Researcher: The target is a Ner winged helix-turn-helix DNA-binding domain-containing protein from Pseudomonadota. The binder, an antibody Fv, is modelled against a site made mostly of helices, with two short loop segments.

The target sequence is: MRQHQRIKASLQLRGTSLSAIARQLEVRASTVTTVSQGLRRSERIESAIAGALGLAPRDLWPERYQQRTEGEAPQ

The starting design is: VH: QVQLVQSGAEVKKPGASVKVSCKASGYTFTDTAMHWVRQAPGQGLEWMGYILPLDGLTNYHQNFKDRVTMTRDTSISTAYMELSRLRSDDTAVYYCARQDGRRGYGNHFDPWGQGTTVTVSS VL: DIVMSQSPSSLSASVGDRVTITCKSSQSLYFSFTKRDLLAWYQQKPGKSPKLLIYWASTRESGVPDRFSGSGSGTDFTLTISSLQPEDFATYYCQQTYGPPTFGQGTKLEIK

Predicted structure:
């Protein structure tokens, strides 16, 4: 919950919002909010939120992506 | 190596539009934002906006919001910036720049494209 | 927008000199998600695109000579060139990415 409030504030400072992300992704605003709150999972929405902050999703939700550190194939 | 290669120089009349391309190579195009920055002759750097290539999400600076459209084609790893209703003070070099977002770091830009000169004159 | 005030606007110096360029932001650039100041320095030579030197205020990009160093935090930042070389004559820009990206107005470094 505190992380969700930090995400909202940081998006606003960068000139966007969860609502703007929802409109551009063509999903319901409630869905984006729920993902931001940690109550629902969507890799697509998580990537959009993190990308808008200049972060990877694991920077916002490390517990959701812990197993990926060894699973990232070198390319 | 990471490269951003832009389309060639353009000469336009006031009122026209210009569309600049930026082809990316050497990294996964959809992993991070692509920014557009312009530089008028003898002037500093002015940020115009970004696109997130994965989903096509954009964020435009207020000064360009009414006239700029940023798009991409992920099948050819190419970003586009189109500026409409051109004026003489839009004469500048236009750069694309990758947000260095490898694995959870970086809001800084690296690399930059070579630049596209757009000249708007009567 | 976050205003970035760079000084000086221009500077004349000789090869071997120590050069200091400052950059001041209108608000703190400390980003709590990464615990970094989101401040970068770029070098631009005439007819060329900018080249990244320093990010996170003090981290040198790979391949950048160690005579370039960045320091500062919060709102006050400094780029230092410890022993100026002929290839260092260029224009230097600071950039913040805490909010919508903005750049300082540039510092033109010329040979004396």
């Amino acid at each position: 919950m505190r992380q969700h409030q930090r995400i909202k504030a940081s998006l606003q400072l960068r000139g966007t919002s969860l609502s703007a992300i929802a409109r551009q992704l063509e999903v319901r605003a409630s869905t984006v909010t729920t993902v931001s709150q940690g109550l629902r999972r969507s890799e697509r929405i998580e990537s959009a939120i993190a990308g808008a902050l200049g972060l990877a999703p694991r920077d916002l939700w490390p517990e959701r992506y812990q197993q990926r550190t060894e699973g990232e194939a070198p390319q | 190596q990471v490269q951003l290669v832009q389309s060639g120089a353009e000469v336009k009349k006031p009122g026209a539009s210009v569309k600049v391309s930026c082809k990316a190579s050497g990294y996964t195009f959809t992993d991070t934002a692509m920014h557009w920055v312009r530089q008028a002759p003898g002037q500093g750097l002015e940020w115009m906006g970004y696109i997130l290539p994965l989903d096509g999400l954009t964020n435009y600076h207020q000064n360009f919001k009414d006239r700029v459209t940023m798009t991409r084609d992920t099948s050819i790893s190419t970003a586009y910036m189109e500026l409409s209703r051109l004026r003489s003070d839009d004469t500048a070099v236009y750069y694309c720049a990758r947000q260095d977002g490898r694995r959870g770091y970086g809001n800084h830009f690296d690399p930059w494209g070579q630049g596209t000169t757009v000249t708007v004159s009567s | 927008d976050i205003v970035m005030s760079q000084s000086p606007s221009s500077l004349s110096a000789s090869v071997g000199d120590r050069v200091t360029i400052t950059c001041k932001s209108s608000q703190s650039l400390y980003f709590s998600f990464t615990k970094r100041d989101l401040l970068a320095w770029y070098q631009q030579k005439p007819g060329k695109s900018p080249k990244l030197l320093i990010y996170w205020a003090s981290t040198r990009e790979s391949g950048v000579p160690d005579r370039f160093s960045g320091s500062g935090s919060g709102t006050d930042f400094t780029l230092t060139i410890s022993s100026l070389q002929p290839e260092d004559f260029a224009t230097y820009y600071c950039q913040q990415t805490y909010g919508p990206p903005t750049f300082g107005q540039g510092t033109k470094l010329e040979i004396k």

How do they meet?

Modeller: The structures and all effects on binding are a prediction model's presumably reasonable guesses, not measurements. With each chain numbered sequentially, heavy CDR2 lies near target Q24, L25 and R44, light CDR1 covers target R6, I7, L55 and L60, and both chains converge on target R14. Each design is compared with the parent, the best so far.

Researcher: What does heavy R103E/N107D do?

Modeller: In CDR3, heavy R103 grazes target E72 and heavy N107 hydrogen-bonds to target R14. The pair is predicted to destabilize the complex. No reliable pose emerges to explain why, and the starting design remains the parent.

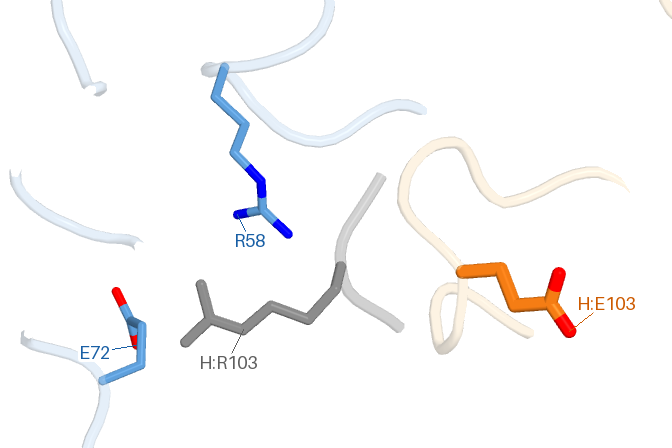
Heavy R103E is overlaid on the parent's pose near target R58 and E72, with the old side chain gray, the new orange and target residues blue. In every panel, a dashed line is a polar contact in that particular model; the text goes by what most predictions agree on, which may be fewer bonds.

Researcher: And heavy G101L/light Y98E?

Modeller: Both are in CDR3 loops. Heavy G101 has no steady contact, while light Y98 rests against target L13 and its backbone hydrogen-bonds to target R14. This design is predicted to bind much more tightly and becomes the parent. Light E98 keeps only the packing, and heavy L101 finds no steady partner. Light F31 gains target R14, while light F33 loses target Q3. Glutamate may suit the nearby arginine, but neither substitution can be credited alone.

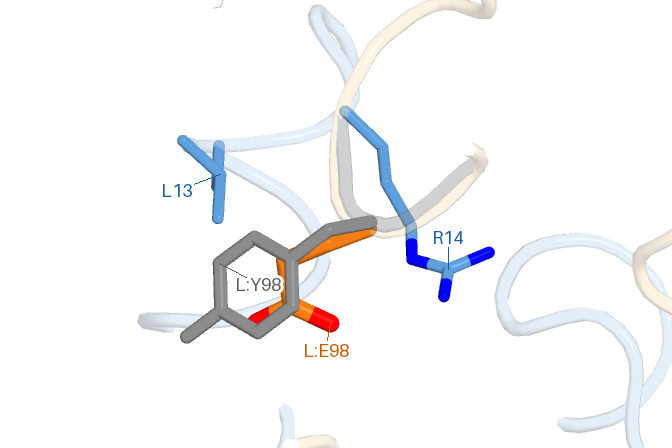
Light Y98E is shown with target L13 and R14.

Researcher: What about light S32Y, in CDR1?

Modeller: The serine only brushes target R6. Tyrosine is expected to enhance affinity and is carried forward. Its ring lies against that arginine, probably supplying a broad surface that serine lacks.

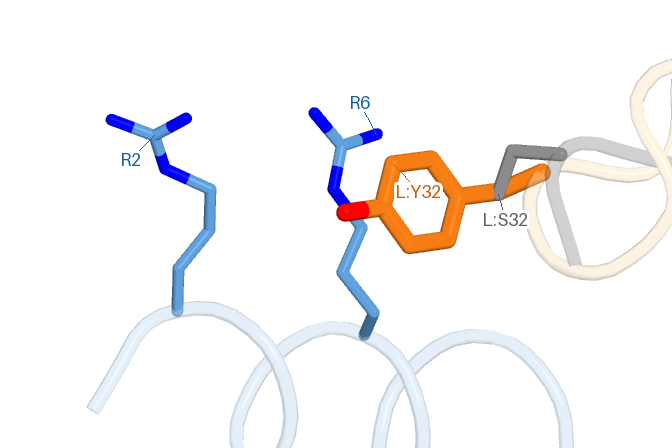
Light S32Y appears beside target R2 and R6.

Researcher: How does heavy L52Y/L57F fare?

Modeller: In CDR2, heavy L52 sits against target G51, and heavy L57 against target I21, Q24 and L25. The pair is predicted to be strongly deleterious. Tyrosine keeps its contact, but phenylalanine loses target L25, and heavy D55 loses its salt bridge to target R44. One or both rings may be too bulky for the loop to settle.

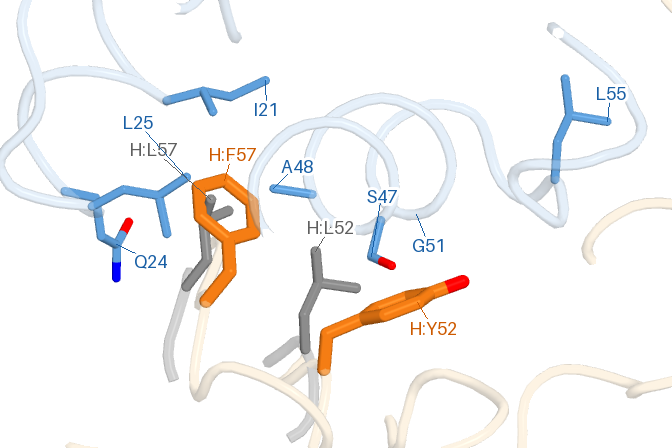
Heavy L52Y/L57F is shown with target I21, Q24, L25, A48 and G51.

Researcher: What if the substitution is light E98W?

Modeller: The glutamate contacts target L13. A large reduction in affinity is expected. Tryptophan keeps that contact and makes a backbone hydrogen bond to target R14, but heavy N107 loses its bond to that arginine. Light Y98 has the same backbone bond, so side-chain size or charge probably matters more here.

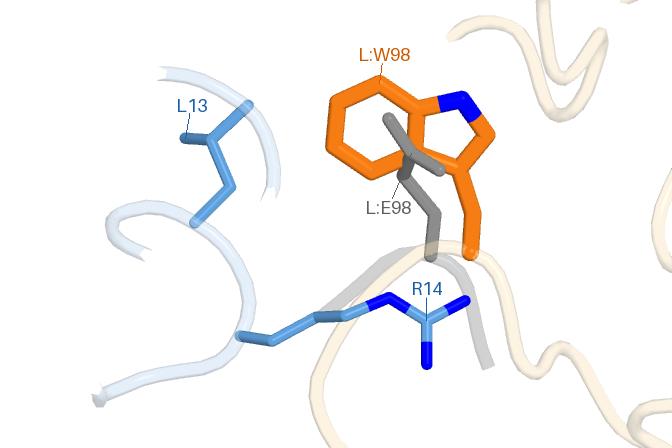
Light E98W appears with target L13 and R14.

Researcher: And heavy G104R/light Y32L?

Modeller: Heavy G104, in CDR3, skims target L55 and D59, and light Y32 leans on target R6. The design is predicted to bind more weakly. The leucine still meets target R6, but the new arginine has no steady partner. Heavy L101 gains target G54, while heavy L57 loses target Q24 and heavy N107 its bond to target R14. That suggests shifted loops, with either substitution possibly responsible.

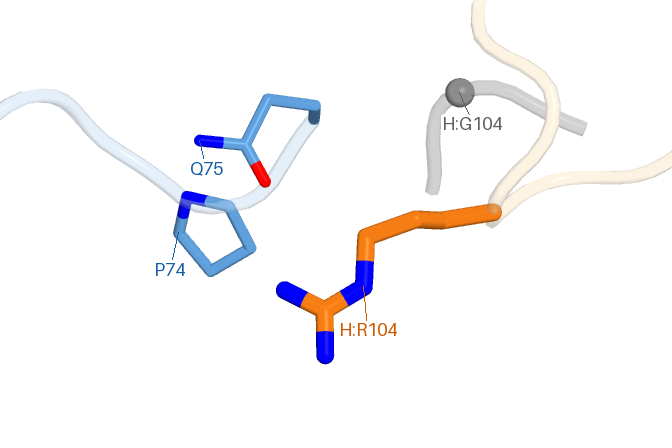
Heavy G104R is shown near target P74 and Q75, with the parent overlaid on the new pose.

Researcher: What happens with heavy N59A/light T97E?

Modeller: Heavy N59, in CDR2, hydrogen-bonds to the backbone of target R14, and light T97, in CDR3, bonds to that residue through its own backbone. Replacing both is predicted to destabilize the complex severely. The pose is uncertain, so disruption around the arginine is only a guess.

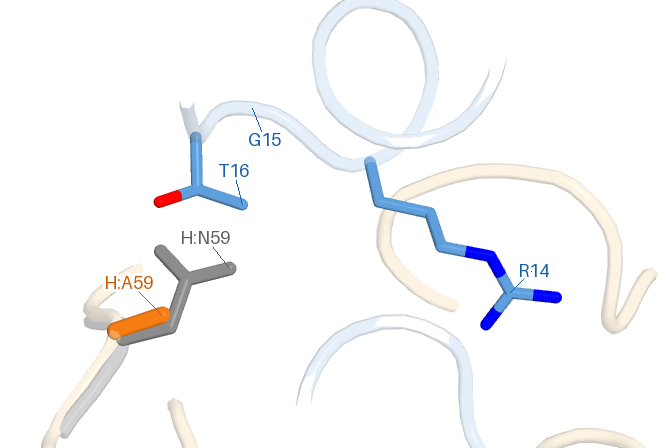
Heavy N59A appears with target R14, G15 and T16.

Researcher: And heavy N59D alone, replacing the same partner of the target R14 backbone?

Modeller: Much weaker binding is predicted. The aspartate only grazes target R14 and T16, although heavy L101 gains target G54. Asparagine can donate a hydrogen bond to a backbone carbonyl and charged aspartate cannot, which probably explains the loss.

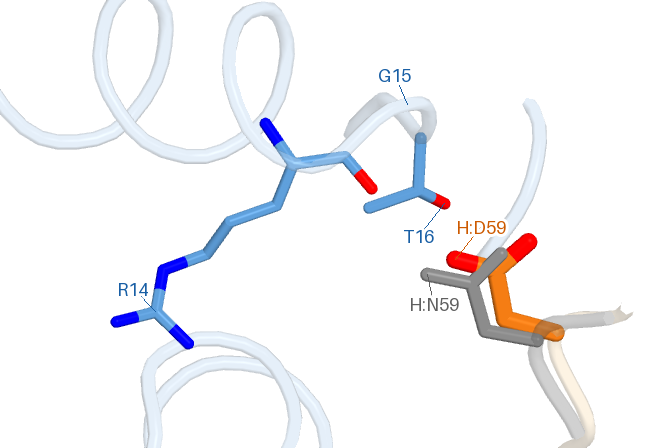
Heavy N59D is shown beside target R14, G15 and T16.

Researcher: How about heavy G106N/light F33V?

Modeller: Heavy G106, in CDR3, brushes target G54, while light F33, in CDR1, nestles among target Q3, R6, I7, L53, L55 and L60. The pair is predicted to be neutral, so the parent stays. Valine touches target L55, D59 and L60, and asparagine nothing steadily. Heavy L57 loses target Q24, and two hydrogen bonds to target R14 disappear. New contacts may compensate: heavy L101 with target G54 and A56, and heavy R103 with target D59.

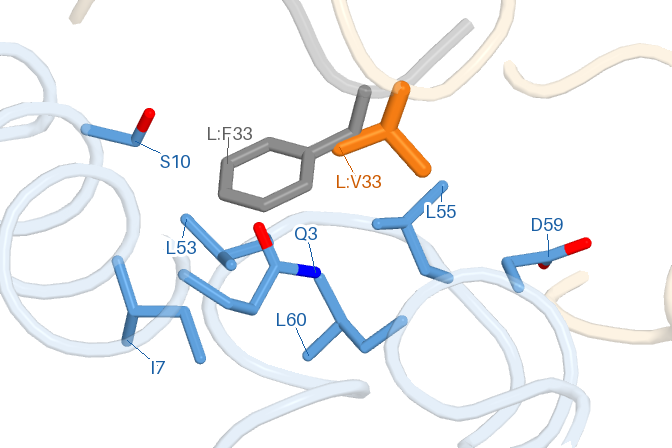
Light F33V appears among target Q3, I7, L53, L55, D59 and L60.

Researcher: And heavy L52P/light F33W?

Modeller: The leucine covers target G51, and the phenylalanine fills that same largely hydrophobic patch. These substitutions are expected to reduce affinity sharply. Proline makes no lasting contact, while tryptophan hydrogen-bonds to target S10 but loses target L53. Heavy D55 loses target L25, and heavy N107 its bond to target R14. Proline may distort heavy CDR2, though the larger ring could contribute.

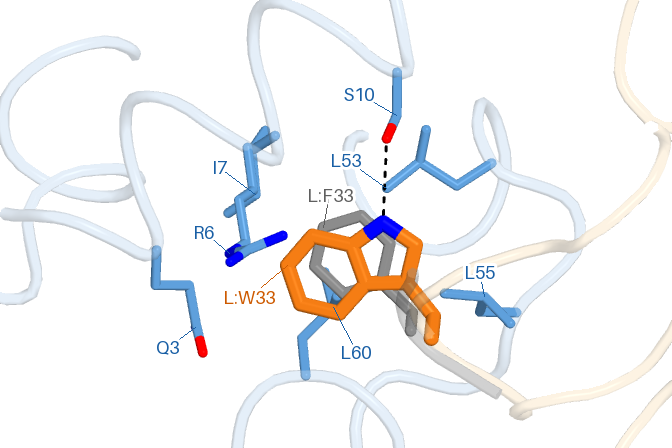
Light F33W is shown with target Q3, R6, I7, S10, L53, L55 and L60.

Researcher: What does light Y32D do, where tyrosine lies against target R6?

Modeller: Predicted affinity is about unchanged, and the parent keeps tyrosine. Aspartate forms a salt bridge with target R6, so charge pairing can apparently stand in for ring packing.

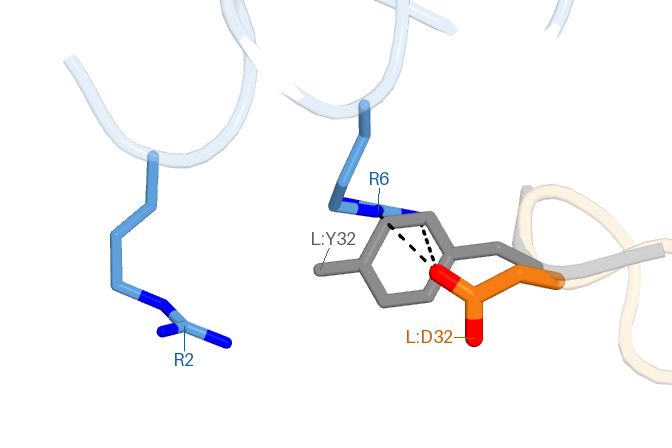
Light Y32D appears beside target R2 and R6.

Researcher: What about heavy T58Y/Q99N?

Modeller: The backbone of heavy T58, in CDR2, hydrogen-bonds to target Q24, and heavy Q99, in CDR3, lightly touches target G51 and G54. The combination is predicted to be highly deleterious. The binder cannot be placed reliably, so contacts offer no explanation.

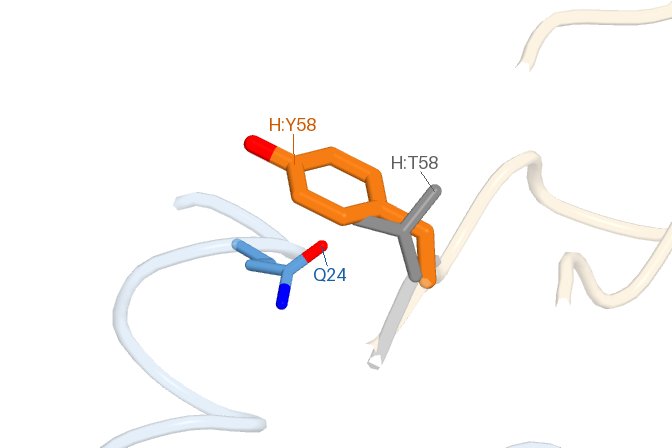
Heavy T58Y is overlaid on the parent's pose beside target Q24.

Researcher: And heavy R103Y/light P100W?

Modeller: Heavy R103 has no steady partner in this parent, and light P100, in CDR3, rests on target R14. The design is predicted to bind about as tightly and is not carried forward. Tyrosine reaches target P74. Light W100 contacts target R14 and G15 and hydrogen-bonds to the backbones of target L13 and R14. Why these additions bring no gain is unclear.

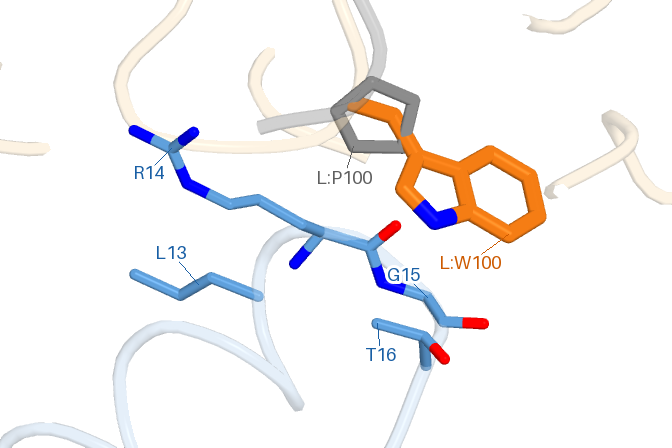
Light P100W is shown with target L13, R14, G15 and T16.

Researcher: How does light Y32L/F33Y fare?

Modeller: These neighbours cover target R6 and the patch around target I7, L55 and L60. Changing both is predicted to destabilize the complex greatly, and no dependable pose results. Burying a hydroxyl may be costly, but light Y32L also occurs in another unfavorable pair, so the cause stays open.

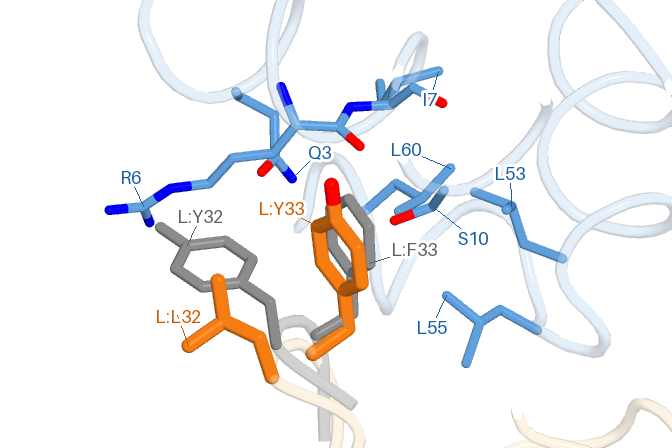
Light Y32L/F33Y appears among target Q3, R6, I7, L53, L55 and L60.

Researcher: What about heavy L52F/N107D?

Modeller: Heavy L52 touches target G51, and heavy N107 hydrogen-bonds to target R14. The pair is expected to reduce affinity. Phenylalanine merely skims target S47, and aspartate forms no steady contact, despite its complementary charge. Heavy Y105 and G106 gain target L55 and G54 respectively, while heavy L57 loses target Q24. The losses seem to outweigh the gains.

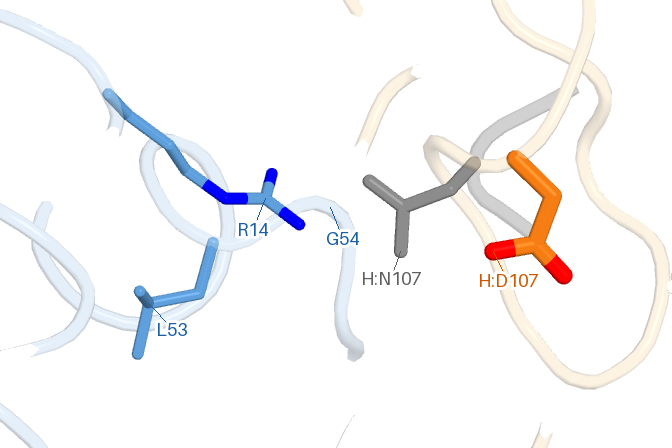
Heavy N107D is shown with target R14, L53 and G54.

Researcher: And heavy D55L/light P100A?

Modeller: Heavy D55, in CDR2, touches target L25 and forms a salt bridge with target R44, while light P100 sits against target R14. This pair is predicted to stabilize the complex and gives the new parent. Leucine lies against target L25, R44 and A48. Alanine keeps target R14 and adds a backbone-to-backbone hydrogen bond with target L13. Both the nonpolar packing and a backbone NH, which proline lacks, may help, but their shares are unknown.

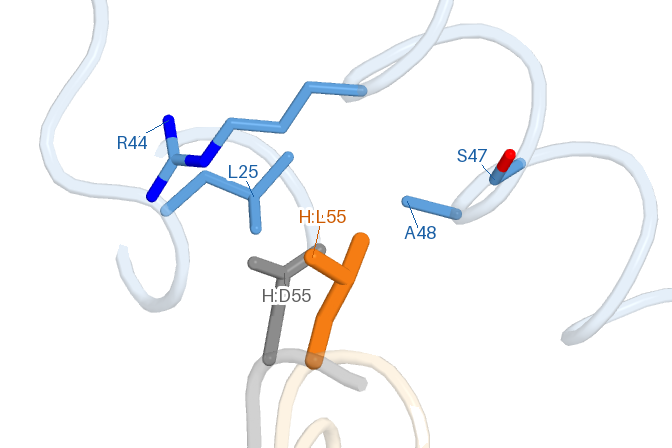
Heavy D55L appears with target L25, R44, S47 and A48.

Researcher: What does heavy Y50F do?

Modeller: This CDR2 tyrosine just brushes target A52. The substitution is predicted to be neutral and is not kept. Phenylalanine settles against target A52, heavy L55 trades target R44 for S47, and light F33 loses target L53. These shifts may cancel out.

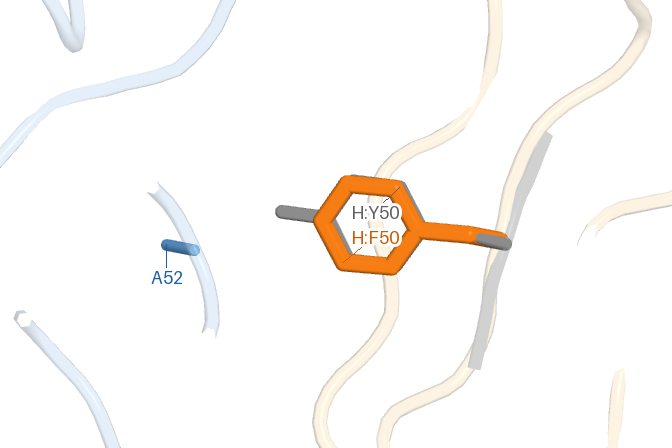
Heavy Y50F is shown beside target A52.

Researcher: Which design comes out best overall?

Modeller: The one carrying heavy D55L/G101L and light S32Y/Y98E/P100A. It is predicted to bind much more tightly than the start, with a confidently modelled interface.

Its sequence is: VH: QVQLVQSGAEVKKPGASVKVSCKASGYTFTDTAMHWVRQAPGQGLEWMGYILPLLGLTNYHQNFKDRVTMTRDTSISTAYMELSRLRSDDTAVYYCARQDLRRGYGNHFDPWGQGTTVTVSS VL: DIVMSQSPSSLSASVGDRVTITCKSSQSLYFYFTKRDLLAWYQQKPGKSPKLLIYWASTRESGVPDRFSGSGSGTDFTLTISSLQPEDFATYYCQQTEGAPTFGQGTKLEIK

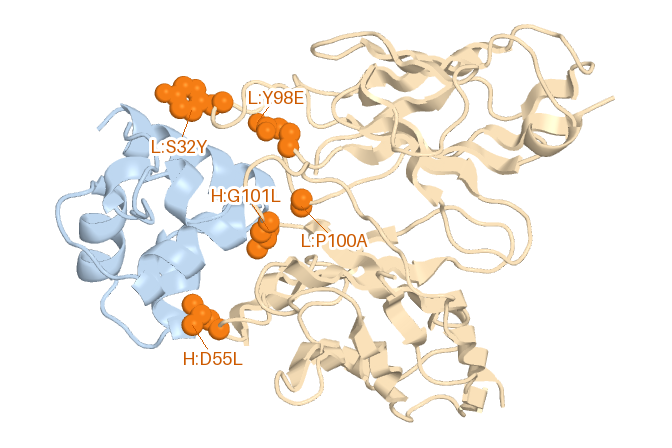
The whole final complex shows the target in pale blue, the binder in pale orange and side chains that differ from the start as orange spheres.

Researcher: What does this target want from a binder?

Modeller: Around target L13 and R14, the predictions favor a hydrogen-bond donor at heavy 59, asparagine rather than aspartate, together with backbone bonds from light 97, 98 and 100. Glutamate is preferred to tryptophan at light 98. Alanine at light 100 and leucine at heavy 101 each belong to a favorable pair, without separate evidence.

At target R6, they favor tyrosine or aspartate at light 32. Phenylalanine at light 33 fills the adjoining hydrophobic patch, although valine is tolerated in one pair. Along target Q24, L25, A48 and G51, they favor leucines at heavy 52, 55 and 57, with heavy T58 supplying hydrogen bonds.

They argue against aromatic rings at heavy 52 and 57, proline at heavy 52, aspartate at heavy 107, leucine at light 32 and larger rings at light 33, though all these warnings come from paired substitutions. An arginine on the target does not automatically call for an acid on the binder: shape and backbone hydrogen bonding appear to matter as well as charge.